# Shaping a minibinder against 4-oxalocrotonate tautomerase

The target is 4-oxalocrotonate tautomerase from *Fulvimarina manganoxydans*.

Target sequence: MPFIHVRYSGESLSVKAIEALRSTILDEMASTMHKVRDLTSVLIERVEGADWTVGGTIRMSAAHVEAIVTAGTNSEAEKAAFIAAVYGRLAELFGPNLSEATYVVVREVPSVSWGYGGRTQEARRLERDGAKA

Starting minibinder: DFRRALRFLLFEIRAFIILAPLVAREDARDERNGGEPRYPYLPDDAEPDQTYEARRARRRRLLRRSFRRMMRALRNFIRRYIINPQ

The two are predicted to dock like this:
Amino acid sequence: MPFIHVRYSGESLSVKAIEALRSTILDEMASTMHKVRDLTSVLIERVEGADWTVGGTIRMSAAHVEAIVTAGTNSEAEKAAFIAAVYGRLAELFGPNLSEATYVVVREVPSVSWGYGGRTQEARRLERDGAKA
Amino acid sequence: DFRRALRFLLFEIRAFIILAPLVAREDARDERNGGEPRYPYLPDDAEPDQTYEARRARRRRLLRRSFRRMMRALRNFIRRYIINPQ
């Protein structure tokens, strides 16, 4: 179950733009990162205030994306493609004012160190493998 | 503006140029391993088949999608600033 957290600054995105961003992230997690769409959690929030800086300068249009996935489930090429596709979509939605120091981060967590429904990803893997046995 | 549109086009071009050798390297690594899966799928994976052919097809889809984004950016740039300038 991947979790994706988007934070952005600047003008509030319209409801349609938020939906488009959410859909892009879901599509990229499904088709690029091959994660189950129904298990993909996306949180998009706007950061208010002037405390977002790049190089010490307040940026009125910046974003940050952190995607948490289980370690060992994605290749280098898949992660590179995801980072590029999400940044490209952010650039399209935010326009030319988006800071180039907009980070898209793939954070890989060991299967024993996170999970959903109160169980680790490792425990769910063992249950799946045990069912096959 | 024109400079930002050019920067976006160059970004998409660079993204494709970076991705292509990563795909080639992963194809070669997979082939050296005799097509054996290196990473079993976990419950959050959507791909049920870990055959060499399925993995290779996924890598080709990554390249195709990146190429299409690059070509769209190029066509949009040409249309906006070469053929139909404002």

Every structure and outcome here is computed, so each verdict rests on a predicted interface and not on an experiment.

## The two helices and the connecting loop

Trial 1 makes R25Y+R58A+L62K+R72N. The binder's Arg25 and Arg72 form salt bridges with target Glu76 and Glu92, its Leu62 rests against target Thr32, Ala77 and Glu78, and its Arg58 has no steady partner. Predicted binding is greatly weakened relative to the starting design, and no reliable complex emerges. Losing salt bridges while putting a charge in a packed site may be responsible, though no single mutation can be blamed.

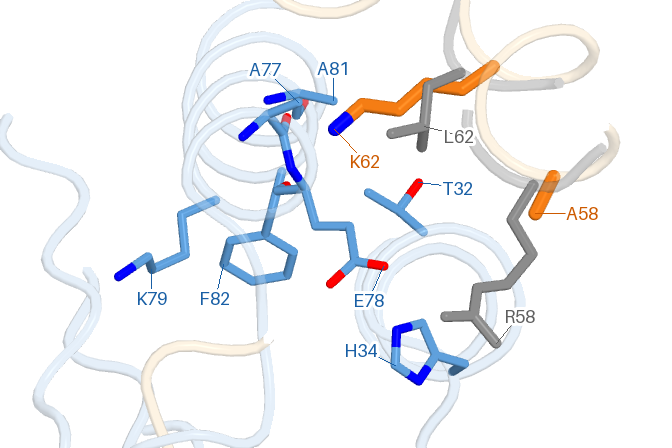
L62K and R58A, overlaid on the earlier pose near target Thr32, Ala77 and Glu78, with old side chains gray, new ones orange and target residues blue. Here and below, any dashes link polar atoms that lie close in one sampled model; the text follows the consensus of the predictions, so the two can differ.

Trial 2 makes L42M+E47R+L62A+R72Q, revisiting binder positions 62 and 72. In the binder's loop, Glu47 is free and Leu42 lies against target Thr70, Thr73 and Arg125. The sequence containing these mutations is predicted to bind more loosely. The new Met42 and Ala62 only graze the target, Gln72 loses the salt bridge, and Arg47 sits near the like charge of target Arg128. Binder Asp44 also loses hydrogen bonds, so the cost is probably shared.

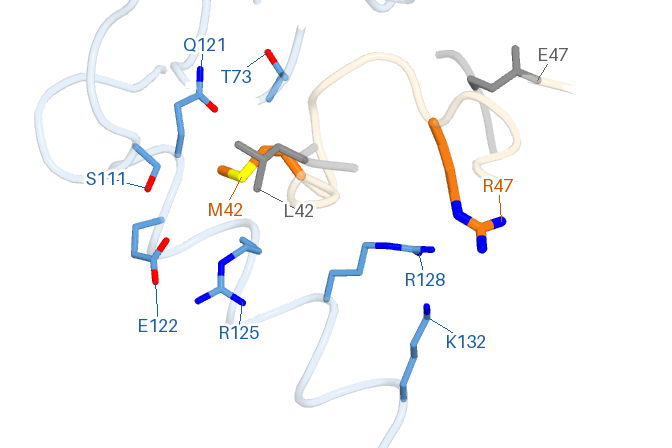
L42M and E47R near target Gln121, Arg125 and Arg128.

Trial 3 makes E12I+L22A in the binder's first helix, where Glu12 lies near the like-charged target Glu92 and Leu22 touches target Glu76 and Ala77. The variant shows reduced predicted binding. The new Ile12 finds no partner, while Ala22 keeps the same neighbors. A smaller side chain may cover them less well, outweighing any relief from repulsion.

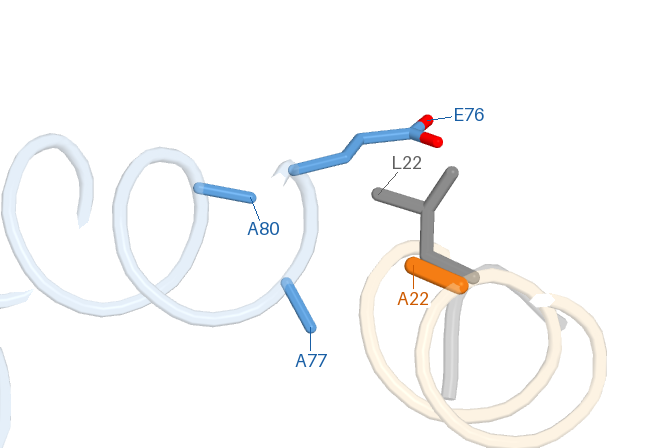
L22A beside target Glu76, Ala77 and Ala80.

Trial 4 makes L42D+A46I+L62M+F67R. The binder's two leucines pack as described, its Ala46 shares a backbone hydrogen bond with target His34, and its Phe67 makes no lasting contact. Predicted binding improves, and all four mutations are carried forward.

The new Asp42 hydrogen-bonds to target Thr70 and Gln121. Binder Ile46 keeps the backbone bond and adds packing against target Ala30, His34, Lys35 and Val36. Binder Met62 additionally reaches target Ala81, while Arg67 stays unengaged. A polar residue among polar neighbors and fuller nonpolar packing are both plausible contributors.

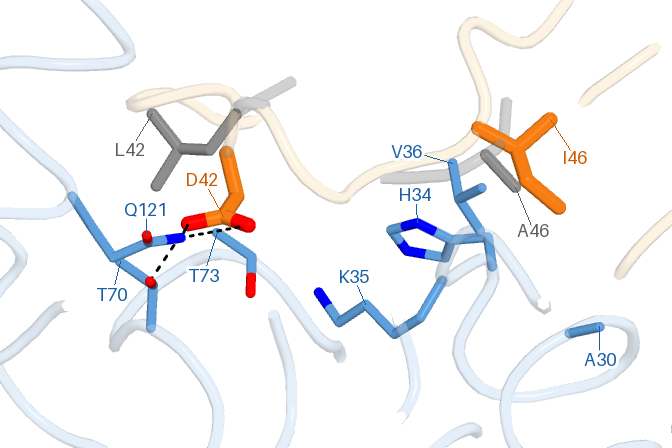
L42D and A46I with target Ala30, His34, Val36, Thr70 and Gln121.

## The face of the first helix

Trial 5 makes F11W+E26R. Binder Phe11 lies on target Ala84, Tyr87 and Gly88, and binder Glu26 hydrogen-bonds to target Ser75 and the backbone of Ala77. The prediction is much weaker binding than for the best design so far. The binder cannot be placed with confidence. Tryptophan may be too bulky, or arginine may suit the start of a target helix poorly, since exposed backbone amides there favor acids.

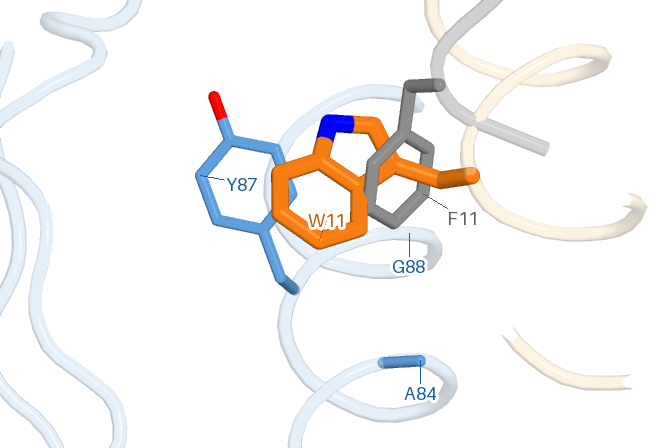
F11W with target Ala84, Tyr87 and Gly88.

Trial 6 makes F8Q+E47D. Binder Phe8 covers target Gly88 and Ala91, and binder Glu47 now pairs with target Lys132. This sequence is expected to bind far more loosely. The new Gln8 merely brushes target Glu92, and Asp47 loses the salt bridge. Glycine and alanine leave a flat patch that a phenyl ring probably covers better than a polar chain.

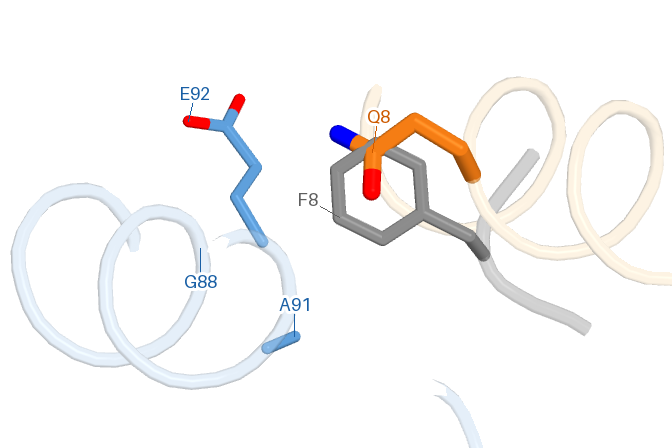
F8Q with target Gly88, Ala91 and Glu92.

Trial 7 makes F8R+I46D, replacing the same ring and the isoleucine that packs around target His34. The variant shows reduced binding in the prediction. The new Arg8 forms a salt bridge with target Glu92 and a hydrogen bond to the Gly88 backbone. Binder Asp46 keeps its backbone bond but leaves target Ala30 and Lys35. The added polar contacts apparently do not repay the lost nonpolar packing.

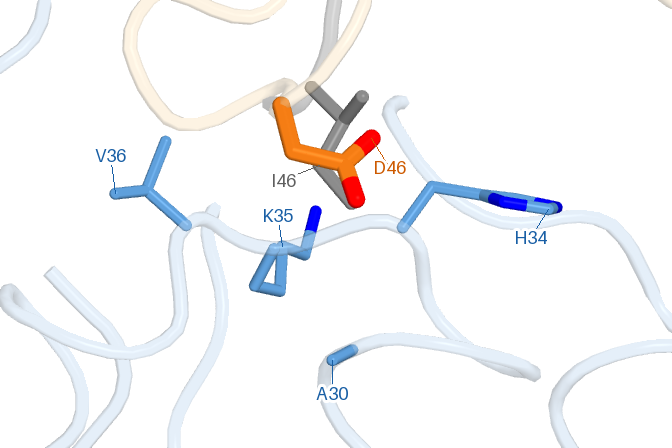
I46D with target Ala30, His34, Lys35 and Val36.

Trial 8 makes E26L+Y39T+R69S. Binder Glu26 bonds to target Ser75 and Ala77, while binder Tyr39 and Arg69 touch target Arg125 and Ala85, respectively. Predicted binding worsens sharply. There is no dependable pose from which to read contacts, but leucine cannot reproduce glutamate's side-chain hydrogen bonds, which may contribute.

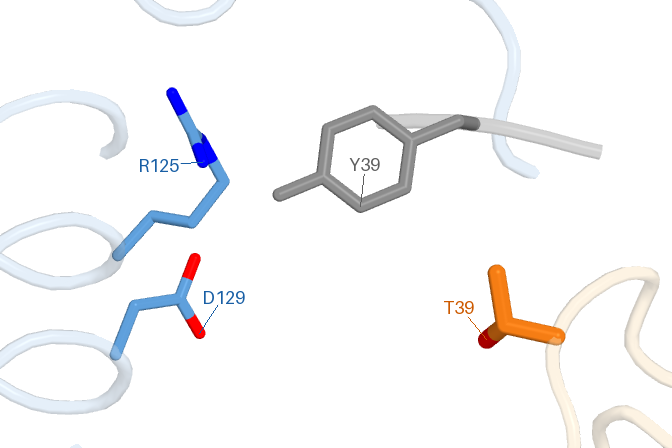
Y39T, overlaid on the earlier pose, with target Arg125 and Asp129.

Trial 9 makes F11E+L22M+E26R. Binder Phe11 sits by target Tyr87, and binder Leu22 and Glu26 together meet the target from Ser75 to Ala77. Computed binding is greatly weakened relative to the best design so far, and the placement is again uncertain. A charge on the nonpolar patch is one likely cost, and reversing the charge at position 26 may be another.

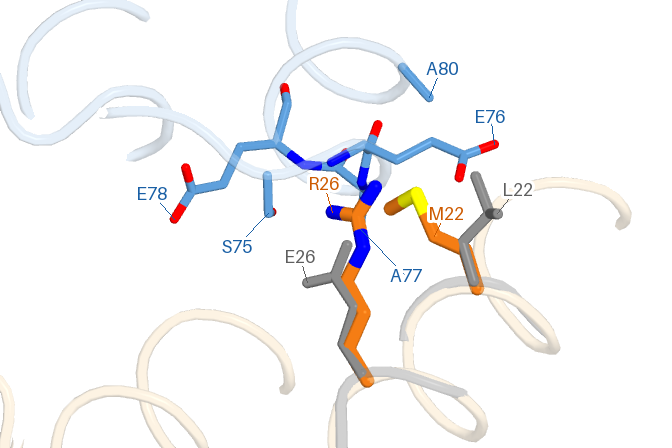
E26R and L22M, overlaid on the earlier pose, with target Ser75, Glu76 and Ala77.

Trial 10 makes E12R+I18E+D49A. Binder Glu12 now just grazes target Gly88, and binder Ile18 and Asp49 have no steady partners. The sequence containing these mutations is predicted to bind more tightly, and all three are kept. The new Arg12 forms a salt bridge with target Glu92, while Glu18 and Ala49 remain unengaged. Elsewhere, binder Arg69 pairs with target Glu28. Better charge matching is the likeliest explanation.

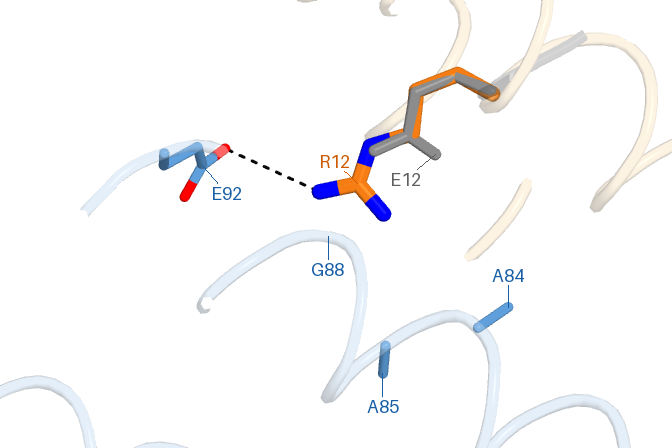
E12R with target Gly88 and Glu92.

## The loop and the helical packing sites

Trial 11 makes R4Y+F8H+P43Q+I46Y. Binder Arg4 contacts target Pro96 and Asn97, binder Pro43 rests on target Arg124 and Arg125, and binder Phe8 and Ile46 occupy their usual patches. The variant shows reduced predicted binding. The new Tyr4 and Gln43 still touch the target, but His8 makes only glancing contact, and Tyr46 leaves target Ala30 and Val36. Binder Asp42 also loses target Thr70. Poorer packing and a disturbed loop may both matter.

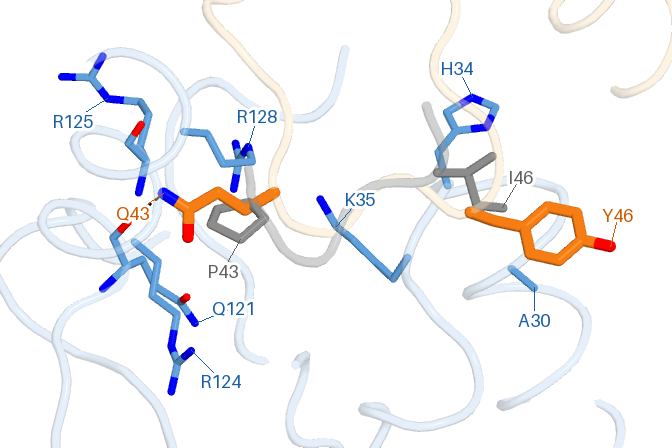
I46Y and P43Q with target His34, Lys35, Arg125 and Arg128.

Trial 12 makes F8M+L22F. Binder Phe8 covers target Gly88, Ala91 and Glu92, and binder Leu22 touches target Glu76 and Ala77. Modelled binding worsens greatly. The new Phe22 adds target Ala80, but Met8 retains only target Ala91, and binder Asp42 loses its bonds to target Thr70 and Gln121. Position 8 may need a broad ring as well as hydrophobicity.

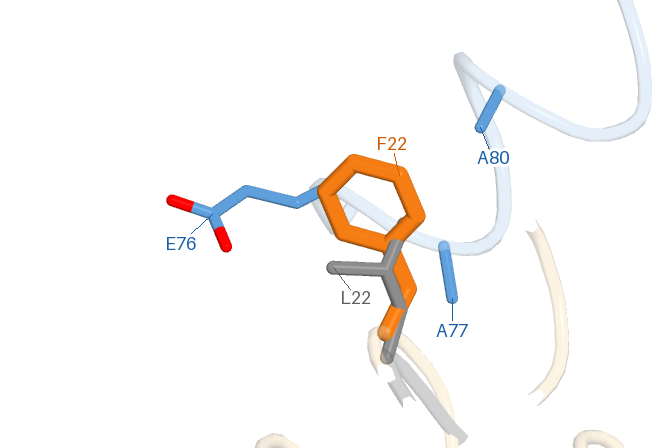
L22F with target Glu76, Ala77 and Ala80.

Trial 13 makes D44W+M62L+R65E. Binder Asp44 hydrogen-bonds to target Met1, Val36 and Gln121, binder Met62 packs between target Thr32 and Ala81, and binder Arg65 bonds to target Ser31 and Thr32. Predicted binding is far weaker than for the best design so far. The new Trp44 loses the bond to target Met1, Leu62 no longer reaches target Ala81, and Glu65 disengages. Binder Asp42 again loses its bonds to target Thr70 and Gln121, suggesting that the loop shifts.

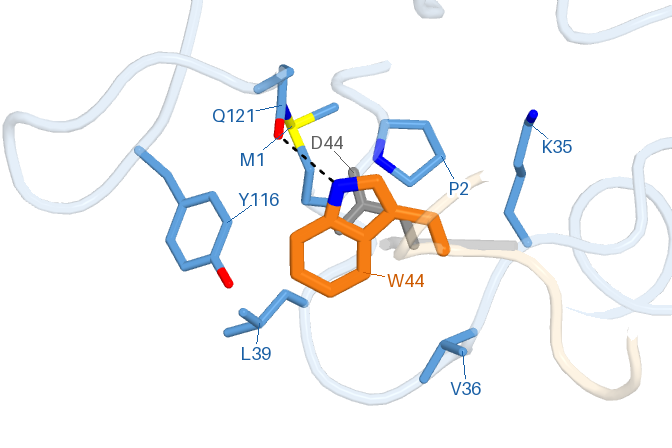
D44W with target Met1, Val36, Tyr116 and Gln121.

Trial 14 makes P40A+E47P. Binder Pro40 skims target Gly72 and Thr73, and binder Glu47 currently has no stable contact. This sequence is expected to bind more tightly, and both mutations are carried forward.

The new Ala40 forms a backbone hydrogen bond with target Gly72, plausibly because alanine has the amide hydrogen that proline lacks. Binder Pro47 has no steady partner but may stiffen the loop. Binder Tyr39 gains packing against target Thr73 and Asn74, while binder Glu26 gives up its hydrogen bonds and simply rests on target Ser75.

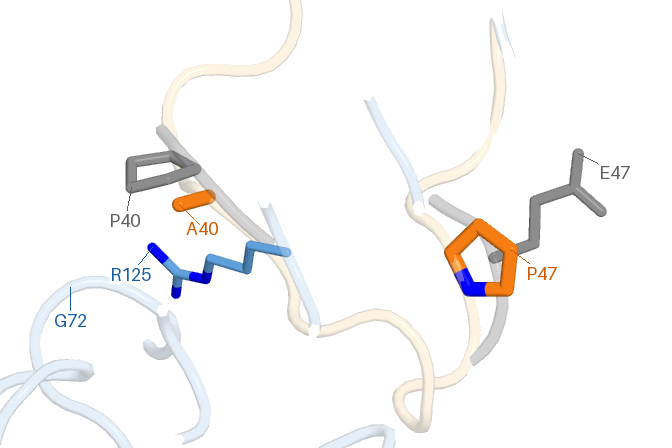
P40A and E47P with target Gly72 and Arg125.

Trial 15 makes L22F+Y39H. Binder Leu22 still touches target Glu76 and Ala77, and binder Tyr39 spans target Thr73, Asn74 and Ser75. The variant shows reduced computed binding. The new Phe22 again adds target Ala80, and binder Glu26 regains hydrogen bonds, but His39 keeps only target Ser75. Lost loop packing may be the cause, although the extra bulk at position 22 could also hurt.

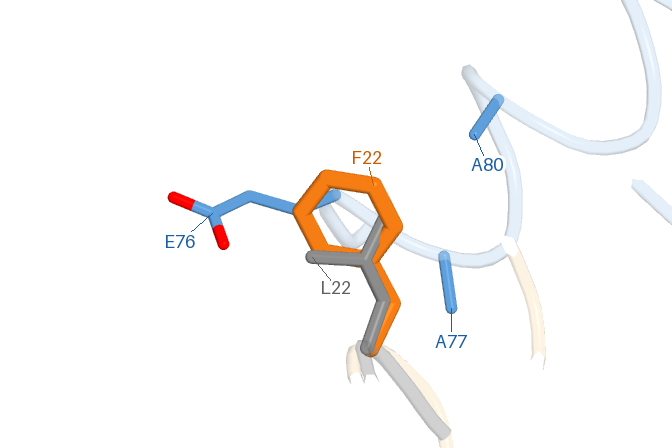
L22F beside target Glu76, Ala77 and Ala80.

Trial 16 makes L19F+I46N+R65L+R69L. Binder Leu19 lies on target Ala77 and Ala81, and binder Ile46 on target Ala30 and His34. Binder Arg65 bonds to target Ser31 and Thr32, and binder Arg69 pairs with target Glu28. Predicted binding worsens steeply. The new Phe19 adds target Ala80, but Asn46 keeps only its backbone bond and neither new leucine engages. These losses probably outweigh the gain.

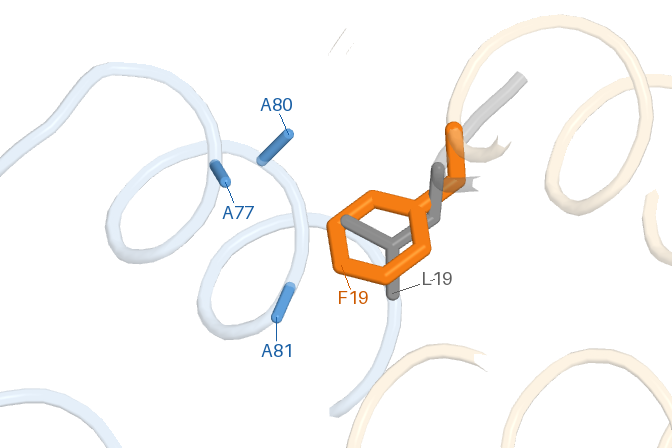
L19F with target Ala77, Ala80 and Ala81.

## The whole interface

The best design overall comes from trial 14 and is predicted to bind far better than the start, with a confidently modelled interface. It carries E12R+I18E+P40A+L42D+A46I+E47P+D49A+L62M+F67R.

Final sequence: DFRRALRFLLFRIRAFIELAPLVAREDARDERNGGEPRYAYDPDDIPPAQTYEARRARRRRMLRRSRRRMMRALRNFIRRYIINPQ

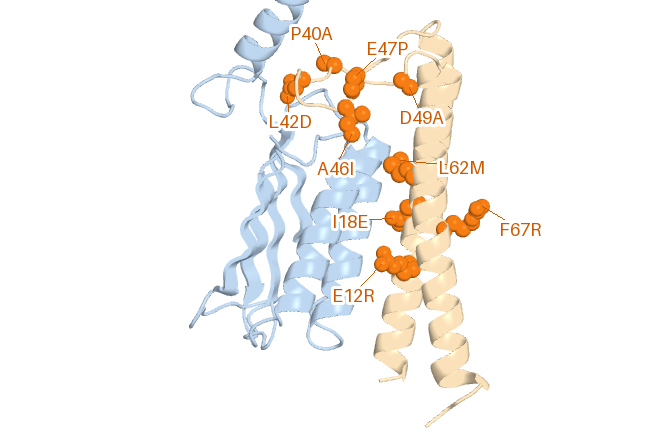
The final complex, with the target pale blue, the binder pale orange and side chains that differ from the start as orange spheres.

On the binder's helices, the predictions favor nonpolar side chains over the target's alanine-rich helix: phenylalanine at 8 and 11, leucine at 19 and 22, and methionine at 62. Around these, they favor arginines at 12, 25 and 69 facing target Glu92, Glu76 and Glu28, and another at 65 bonding to target Ser31 and Thr32.

In the binder's loop, they favor tyrosine at 39, an available backbone amide at 40, hydrogen-bonding aspartates at 42 and 44, and isoleucine at 46.

The predictions disfavor variants that replace binder Phe8, Phe11 or Ile46, resize Leu22, or remove the arginines at 25, 65 and 69. Every variant lacking binder Glu26 also loses a reliable pose, although that residue's final contacts do not explain why. Because all mutations come in groups, each preference for a single position remains an inference.